# Substitutions in an antibody against a Pseudomonas antitoxin-domain protein

The starting design was an antibody Fv directed at a Pseudomonas protein containing an antitoxin Xre/MbcA/ParS-like toxin-binding domain.

Starting design: VH: QVQLVQSGAEVKKPGASVKVSCKASGYTFTRYAIHWVRQAPGQGLEWMGYIRPSTGGTNYHQNFKDRVTMTRDTSISTAYMELSRLRSDDTAVYYCARDLQYYGITEGFDPWGQGTTVTVSS VL: DIVMSQSPSSLSASVGDRVTITCKSSQSVYLSFYEENVLAWYQQKPGKSPKLLIYWADNRASGVPDRFSGSGSGTDFTLTISSLQPEDFATYYCQQLYSGNTFGQGTKLEIK

Target: MAKPHARPVHRQSGASLLRSTLSPDQHDRYLEVLDAAKSLFGGDLDAALHWLSCPLKAFGGKAPAAMVTTRLETDTAIELIRRLEHGFVA

Computed backbone of the complex, before any changes:
Amino acid sequence: MAKPHARPVHRQSGASLLRSTLSPDQHDRYLEVLDAAKSLFGGDLDAALHWLSCPLKAFGGKAPAAMVTTRLETDTAIELIRRLEHGFVA
Amino acid sequence: QVQLVQSGAEVKKPGASVKVSCKASGYTFTRYAIHWVRQAPGQGLEWMGYIRPSTGGTNYHQNFKDRVTMTRDTSISTAYMELSRLRSDDTAVYYCARDLQYYGITEGFDPWGQGTTVTVSS
Amino acid sequence: DIVMSQSPSSLSASVGDRVTITCKSSQSVYLSFYEENVLAWYQQKPGKSPKLLIYWADNRASGVPDRFSGSGSGTDFTLTISSLQPEDFATYYCQQLYSGNTFGQGTKLEIK
């Protein structure tokens, strides 16, 4: 028996990306960003998901979850996450 | 068909290391994390950690992080788990399992490998 | 780690019986972002690997008979077998997948 809705609904820009079909490369990059965010939030998956969907000024108004169009974009998002987690990266 | 096939049983002495292989077929190996779970005789399931084959990135349970190394070779769709400084209480069946997920949110582990028995005895 | 407690630890039942197994987590496994509970149920027969039965608390995995169903939310979950069959003799495990991975201790189901 299927639920009334198979996937959750959410309102932010990351939500649109999560509901659309990503290319294989974009999907892999999304997983990298998600893994980094999970680490940042100490394994609190729900907090990580909510943060990933919030537009950031540092990304020109894109949510971290949307930083998957290019390898460079994704590396930028992951670098910010590492800085937030560790304070300084040598 | 999707399957994970593991290497054969091992008998080891305390202090040795064991490396178990897990060969994937029937799906795109780099799309799904591979988890390692062990089960001591008559006991429940104990999660050890995972590897993402696409990046080689790993996450280990605290109880194993000093002794476990998980690797992969994407050219042959194979994951590996190596456990060092073996003790008698490491005697168990070791399973690999695929992290079945939707956009990074785990549904469950499917499939599991057939298991590899590792016996550690003096 | 989130602790998963199953009950009962074992039970015996007859073919045709309705069987329920419960699982309690020490913390909520509910994702408000997706409105899903990240909890799975597995069946393991002696000498065999576990087999996924239920994912996200109440979704049946592919090929799993209709007699298996899952329910619950937050911290309290139930696996139900509506009409027990001889092939359902096994040990059943719940698993949380919200933060790390933790299995319950198992419930052994014996057929009378």
């Amino acid at each position: 028996m299927a639920k009334p809705h198979a996937r959750p609904v959410h309102r932010q820009s990351g939500a649109s990306l999560l509901r659309s079909t990503l290319s294989p490369d974009q999907h892999d990059r999304y997983l990298e960003v998600l893994d980094a965010a999970k680490s940042l939030f100490g394994g609190d998956l729900d907090a990580a998901l909510h943060w990933l969907s919030c537009p950031l000024k540092a990304f020109g108004g894109k949510a971290p979850a949307a930083m998957v169009t290019t390898r460079l974009e994704t590396d930028t998002a992951i670098e910010l996450i590492r800085r937030l987690e560790h304070g300084f990266v040598a | 068909q999707v399957q994970l096939v593991q290497s054969g049983a091992e008998v080891k002495k305390p202090g040795a290391s064991v490396k178990v292989s897990c060969k994937a077929s029937g799906y795109t190996f780099t799309r799904y994390a591979i988890h390692w779970v062990r089960q001591a005789p008559g006991q429940g399931l104990e999660w050890m950690g995972y590897i993402r084959p696409s990046t080689g990135g790993t996450n280990y349970h605290q109880n194993f992080k000093d002794r476990v190394t998980m690797t992969r070779d994407t050219s042959i769709s194979t994951a590996y788990m190596e456990l060092s400084r073996l003790r008698s209480d490491d005697t168990a069946v070791y399973y690999c399992a695929r992290d079945l997920q939707y956009y990074g949110i785990t549904e469950g582990f499917d499939p599991w490998g057939q298991g590899t028995t590792v016996t550690v005895s003096s | 780690d989130i602790v998963m407690s199953q009950s009962p630890s074992s039970l015996s039942a007859s073919v045709g019986d309705r069987v329920t197994i419960t699982c309690k987590s020490s913390q909520s496994v509910y994702l408000s972002f997706y409105e899903e509970n990240v909890l799975a149920w597995y069946q393991q027969k002696p000498g065999k690997s576990p087999k996924l039965l239920i994912y996200w608390a109440d979704n049946r995995a592919s090929g799993v008979p209709d007699r298996f169903s899952g329910s619950g939310s937050g911290t309290d979950f139930t696996l139900t077998i509506s009409s027990l069959q001889p092939e359902d003799f096994a040990t059943y495990y719940c698993q949380q997948l919200y933060s790390g991975n933790t299995f319950g201790q198992g419930t052994k189901l014996e057929i009378k």

All structures and outcomes here were computed, and none was tested experimentally. Antibody residues carry H: (heavy) or L: (light) and are numbered sequentially along each chain; unprefixed residues belong to the target.

Initially, H:I105 in CDR-H3 and L:L31, L:F33 and L:Y34 in CDR-L1 gathered around target L49. Nearby, L:S32 hydrogen-bonded to D46 and H50, and L:Y98 to D44. Salt bridges joined H:R31 to D28, H:R52 to D35, and L:E36 and L:D58 to K3. Each trial was compared with the template, the best design up to that point.

## Trial 1: H:R31S/H:Q101E

H:R31 contacted P24 and paired with D28, while H:Q101 grazed L31. The substitutions were predicted to improve binding and entered the template. In a shifted pose, H:S31 made no lasting contact, but H:E101 hydrogen-bonded to H27. A carboxylate suits a histidine partner, though either substitution could have contributed.

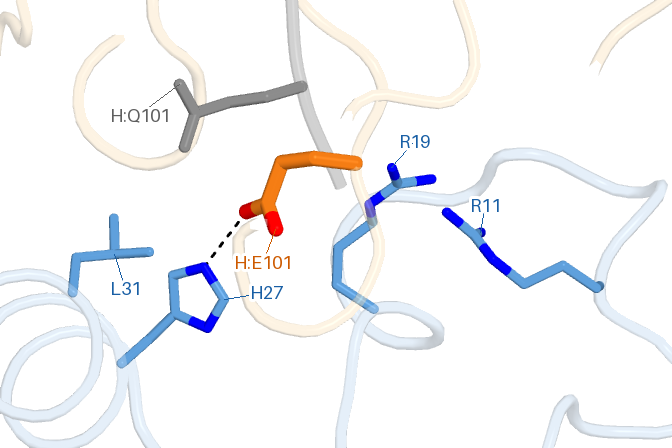
H:Q101E near R11, R19, H27 and L31, with the old side chain gray, the new one orange and target residues blue. Throughout, dashed lines are the polar contacts of just the one model drawn; some don't hold up in repeat predictions, and the text doesn't count them.

## Trial 2: H:E101L/H:E107R/L:S32N/L:E35D

H:E101 bonded to H27, H:E107 paired with R11 and R19, L:S32 bonded to D46 and H50, and L:E35 had no steady partner. The variant scored below the template. H:L101 met L31, and L:N32 and L:D35 reached R11, probably too little to replace the H27 bond and the salt bridges.

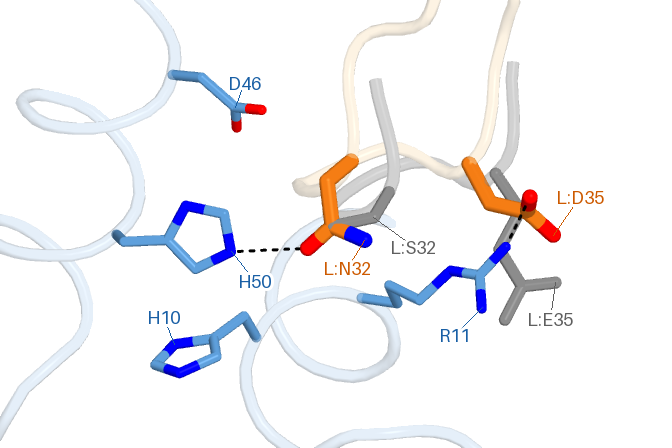
L:S32N/L:E35D near H10, R11, D46 and H50, with the old binder overlaid on the new pose.

## Trial 3: H:S31R/H:L100I/H:E101Q/H:Y102E

H:S31 lacked steady contacts, H:L100 grazed G14, H:E101 bonded to H27, and H:Y102 contacted H5, A6, P8 and R19. Binding was predicted to be far weaker. Of the new residues, only H:R31 even brushed the target. Losing the aromatic packing and the H27 bond may both have mattered.

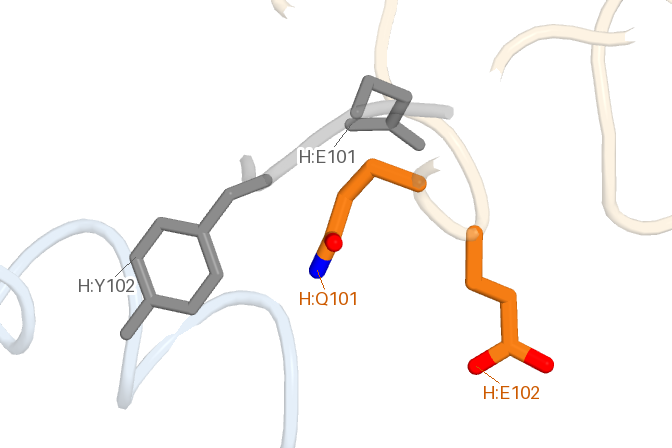
H:Y102E/H:E101Q overlaid in the new pose, with no target residue near enough to draw.

## Trial 4: H:I105L/L:Y34N/L:E36Y

H:I105 lay against L45 and L49, L:Y34 against H5 and L49, and L:E36 paired with R7. These changes were predicted to destabilize the complex greatly. L:Y36 found V9, H10 and R11, but the salt bridge vanished, H:L105 only skimmed L49, and L:N34 left it. Uncovering this hydrophobic patch was a likely cost.

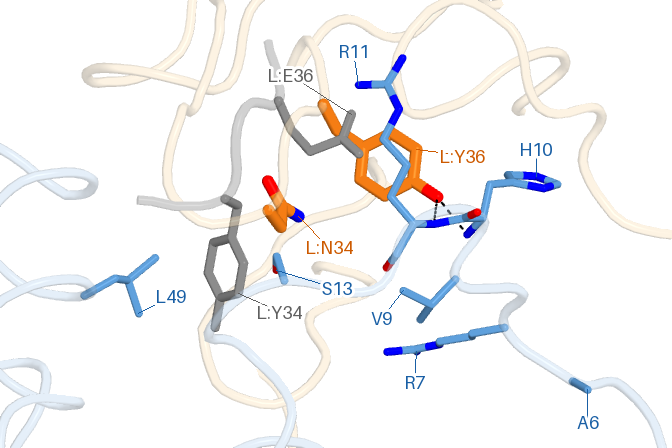
L:Y34N/L:E36Y among R7, V9, H10, R11 and L49.

## Trial 5: H:E101W/L:Y34N

H:E101 bonded to H27, and L:Y34 touched H5 and L49. The pair scored far below the template. No reliable pose emerged, so contacts could not explain the result.

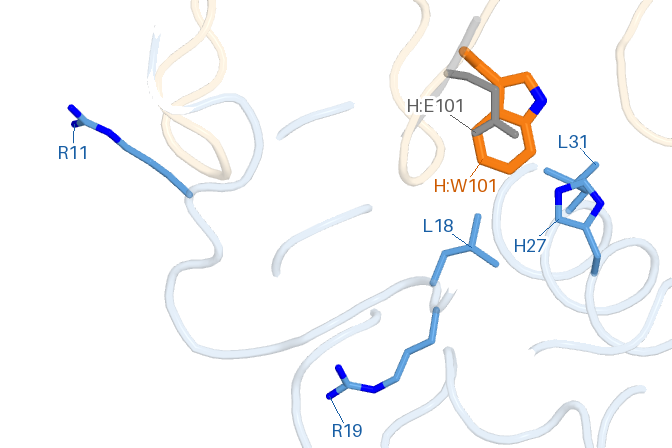
H:E101W with R11, L18, R19, H27 and L31.

## Trial 6: H:E101N/H:E107D

H:E101 reached H27, while H:E107 reached R11 and R19. Replacing them was predicted to impair binding severely. H:N101 lost its partner, H:D107 only grazed R11, and H:I105 came off L45 and L49. The shorter side chains may have been unable to hold the same pose.

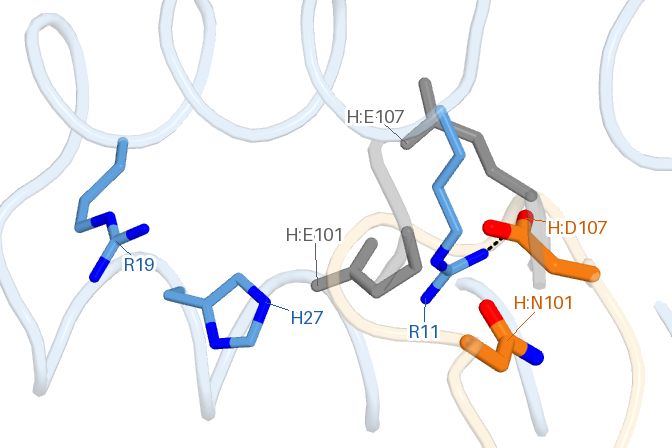
H:E101N/H:E107D near R11, R19 and H27.

## Trial 7: H:E101D/H:Y103T/L:Y34T

H:E101 bonded to H27, H:Y103 rested against H5, L22 and Y30, and L:Y34 against H5 and L49. This design was predicted to bind much more weakly. H:T103 touched L18, while H:D101 and L:T34 had no steady partners. Aspartate kept the charge but perhaps lacked the reach, and threonines offer less packing surface than tyrosines.

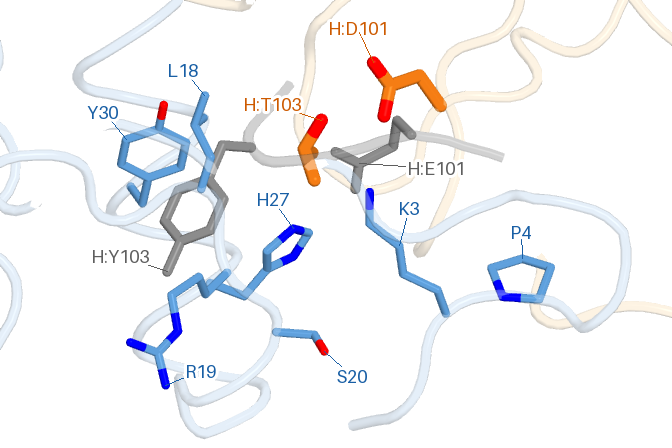
H:E101D/H:Y103T near L18, R19, H27 and Y30.

## Trial 8: H:Y102E/H:E107D/L:Y98G

H:Y102 contacted H5, A6, P8 and R19, H:E107 paired with R11 and R19, and L:Y98 brushed D44, L45 and D46. The combination scored below the template. L:G98 made a backbone bond to L45, but H:E102 kept only faint contacts and H:D107 none. Those losses apparently outweighed new contacts around D35.

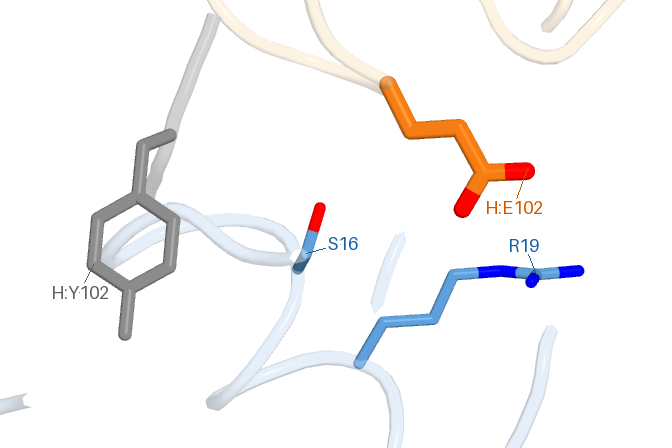
H:Y102E beside S16 and R19, overlaid in the new pose.

## Trial 9: H:S54N/H:Y102L/L:F33L/L:N59D

H:S54 bonded to D28 and L:N59 to R7; H:Y102 lay against H5, P8 and R19, and L:F33 against L49, H50 and S53. The set was predicted to destabilize the complex. H:N54 kept D28, H:L102 moved to R11 and L:D59 bonded to H5, while L:L33 lost S53 and L:E36 its R7 salt bridge. Leucines may have covered these surfaces less well than rings.

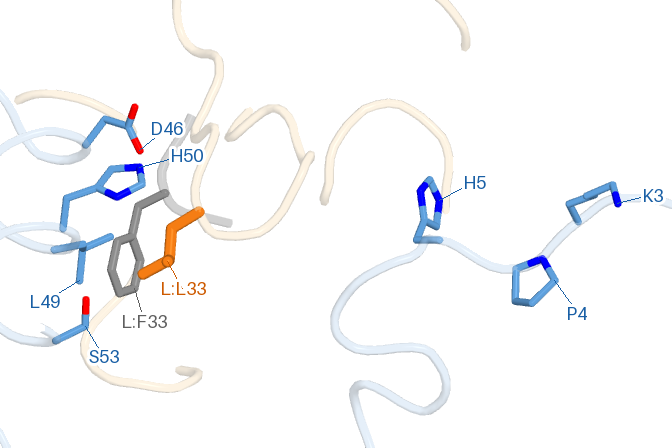
L:F33L near H5, D46, L49, H50 and S53.

## Trial 10: L:E35D/L:D58S/L:S99N

None of the old residues touched the target steadily. The variant was predicted to bind more tightly and became the template. L:D35 and L:S58 remained without partners, but L:N99 settled against G43 and neighboring L:Y98 against D44. A closer fit to this target loop plausibly helped, although no substitution was tested alone.

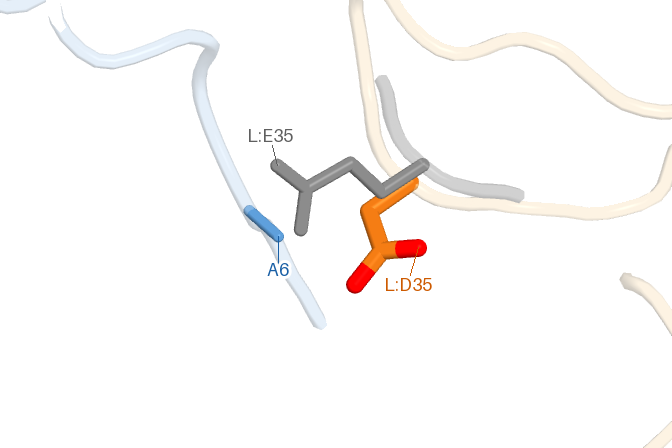
L:E35D near A6, overlaid in the new pose.

## Trial 11: H:S54G/H:Y102E/L:Y98G

H:S54 bonded to D28, H:Y102 now only brushed H5 and L18, and L:Y98 engaged D44, L45 and D46. The substitutions were predicted to impair binding. H:G54 grazed D28, H:E102 grazed R19, and L:G98 made only a backbone bond to L45. Losing side-chain hydrogen bonds, including that from H:E101 to H27, probably contributed.

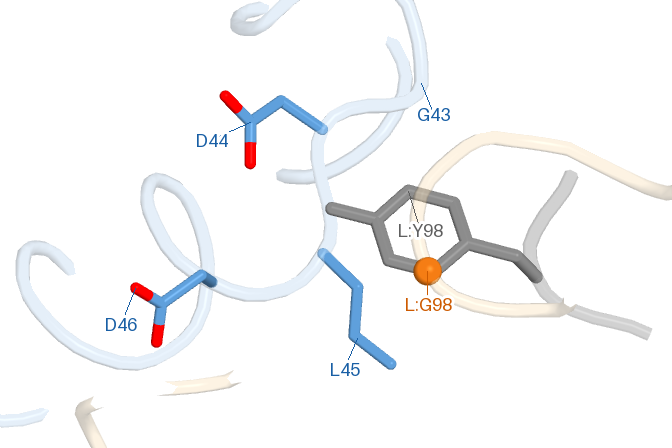
L:Y98G beside G43, D44, L45 and D46.

## Trial 12: H:L100I/H:E101M/H:Y102E/H:E107Y

In this template, H:L100 and H:E107 lacked steady contacts, H:E101 bonded to H27, and H:Y102 skimmed H5 and L18. The result scored far below the template. H:M101 and H:E102 engaged R19, and H:Y107 bonded to the A6 backbone. However, the H27 bond disappeared and L:Y98 loosened, suggesting a costly shift in pose.

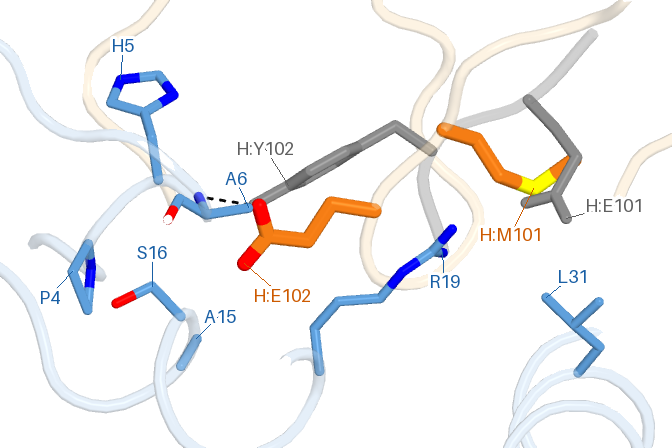
H:E101M/H:Y102E near H5, A6, S16, R19 and L31.

## Trial 13: L:Y30L/L:Y34L

L:Y30 grazed D46, and L:Y34 covered L49. Weaker binding was predicted. L:L30 still grazed D46, but L:L34 lost L49, and hydrogen bonds to D28 and D44 disappeared elsewhere. Hydrophobicity alone seemed insufficient to replace the ring of L:Y34.

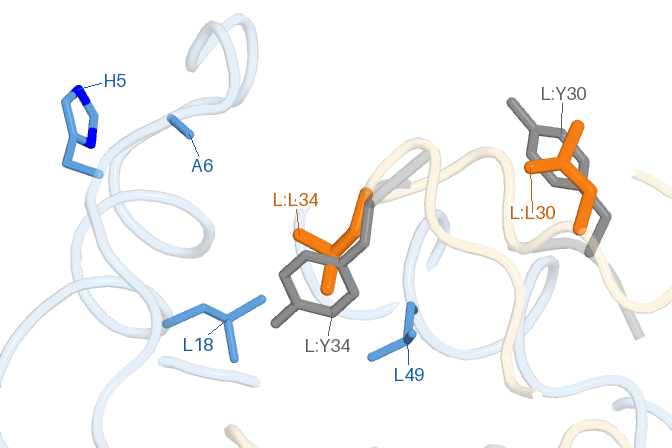
L:Y30L/L:Y34L with H5, A6, L18 and L49.

## Trial 14: H:L100I/H:Y103R/H:E107L/L:L97F

Of these residues, only H:Y103 had steady contacts, with L18, L22 and Y30. The set was predicted to stabilize the complex and was carried forward. H:R103 lay against Y30 and bonded to it through its backbone, H:L107 met L18, and L:F97 brushed L45; H:I100 remained without a partner. Elsewhere, L:W56 gained P8. Added nonpolar packing may explain the gain, which could not be assigned to one substitution.

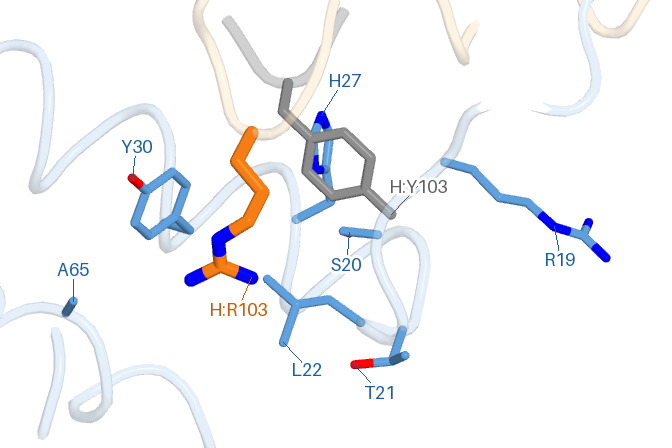
H:Y103R near R19, L22, H27, Y30 and A65.

## Trial 15: L:S32T/L:A61S/L:F97G/L:Y98L

L:S32 bonded to D46 and H50, L:A61 had no partner, L:F97 brushed L45, and L:Y98 engaged D44 through D46. A large destabilization was predicted. L:T32 kept its bonds, L:S61 and L:G97 made no steady contact, and L:L98 retained only L45. Lost tyrosine hydrogen bonds, along with lost contacts at H27 and Y30, were likely causes.

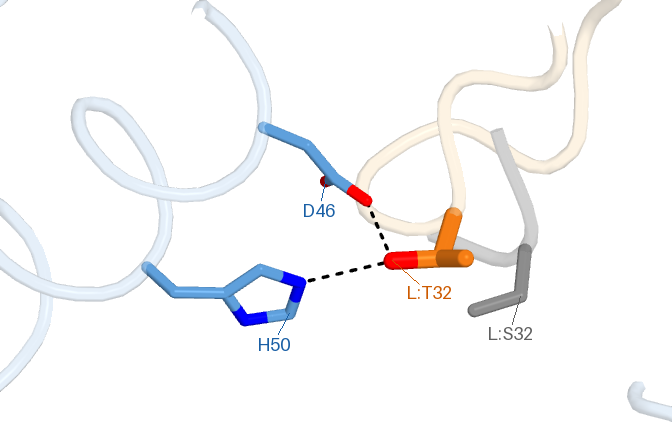
L:S32T beside D46 and H50, overlaid in the new pose.

## Trial 16: H:R98Q/L:Y98V

H:R98 had no steady target contact, whereas L:Y98 lay along D44 through D46, bonding to D44 and the D46 backbone. The pair scored below the template. H:Q98 also lacked a partner, and L:V98 merely grazed L45. Valine's short, nonpolar side chain was the likelier cause, though an indirect effect of H:R98Q remained possible.

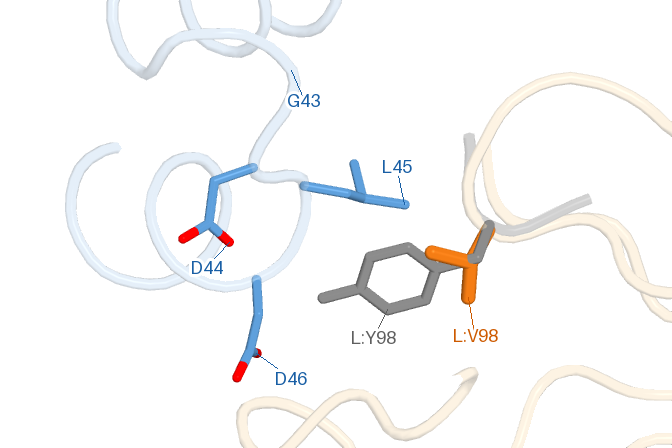
L:Y98V beside G43, D44, L45 and D46.

## The final design

The best design came from trial 14 and also carried the substitutions of trials 1 and 10. It was predicted to bind far more tightly than the start, with a confidently modelled interface.

Final design: VH: QVQLVQSGAEVKKPGASVKVSCKASGYTFTSYAIHWVRQAPGQGLEWMGYIRPSTGGTNYHQNFKDRVTMTRDTSISTAYMELSRLRSDDTAVYYCARDIEYRGITLGFDPWGQGTTVTVSS VL: DIVMSQSPSSLSASVGDRVTITCKSSQSVYLSFYDENVLAWYQQKPGKSPKLLIYWASNRASGVPDRFSGSGSGTDFTLTISSLQPEDFATYYCQQFYNGNTFGQGTKLEIK

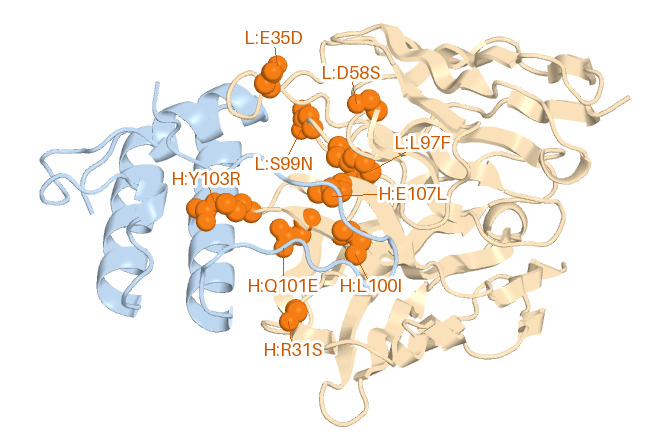
The final complex, with the target pale blue, the binder pale orange and side chains that differ from the start as orange spheres.

## What this target wants from a binder

The predictions favored hydrophobic cover over L45 and L49, supplied by aliphatic H:I105 and L:L31 and aromatic L:F33 and L:Y34. Along the polar edge of that patch, they favored hydrogen-bonding side chains: a small hydroxyl at L:S32 for D46 and H50, and tyrosine at L:Y98 for D44, with L:N99 alongside at G43.

On the heavy chain, the preferred design offered glutamate at H:E101 to H27, H:S54 to D28 and positive H:R52 to D35. It placed aromatic H:Y102 and nonpolar H:L107 against L18, and the long H:R103 against Y30. Acidic L:E36 complemented R7.

The predictions disfavored replacing H:E101, even with aspartate or glutamine, making H:Y102 acidic, and trading the rings of H:Y102, L:F33, L:Y34 or L:Y98 for smaller side chains. Because every trial combined substitutions, these preferences are inferences, best supported where different replacements pointed the same way.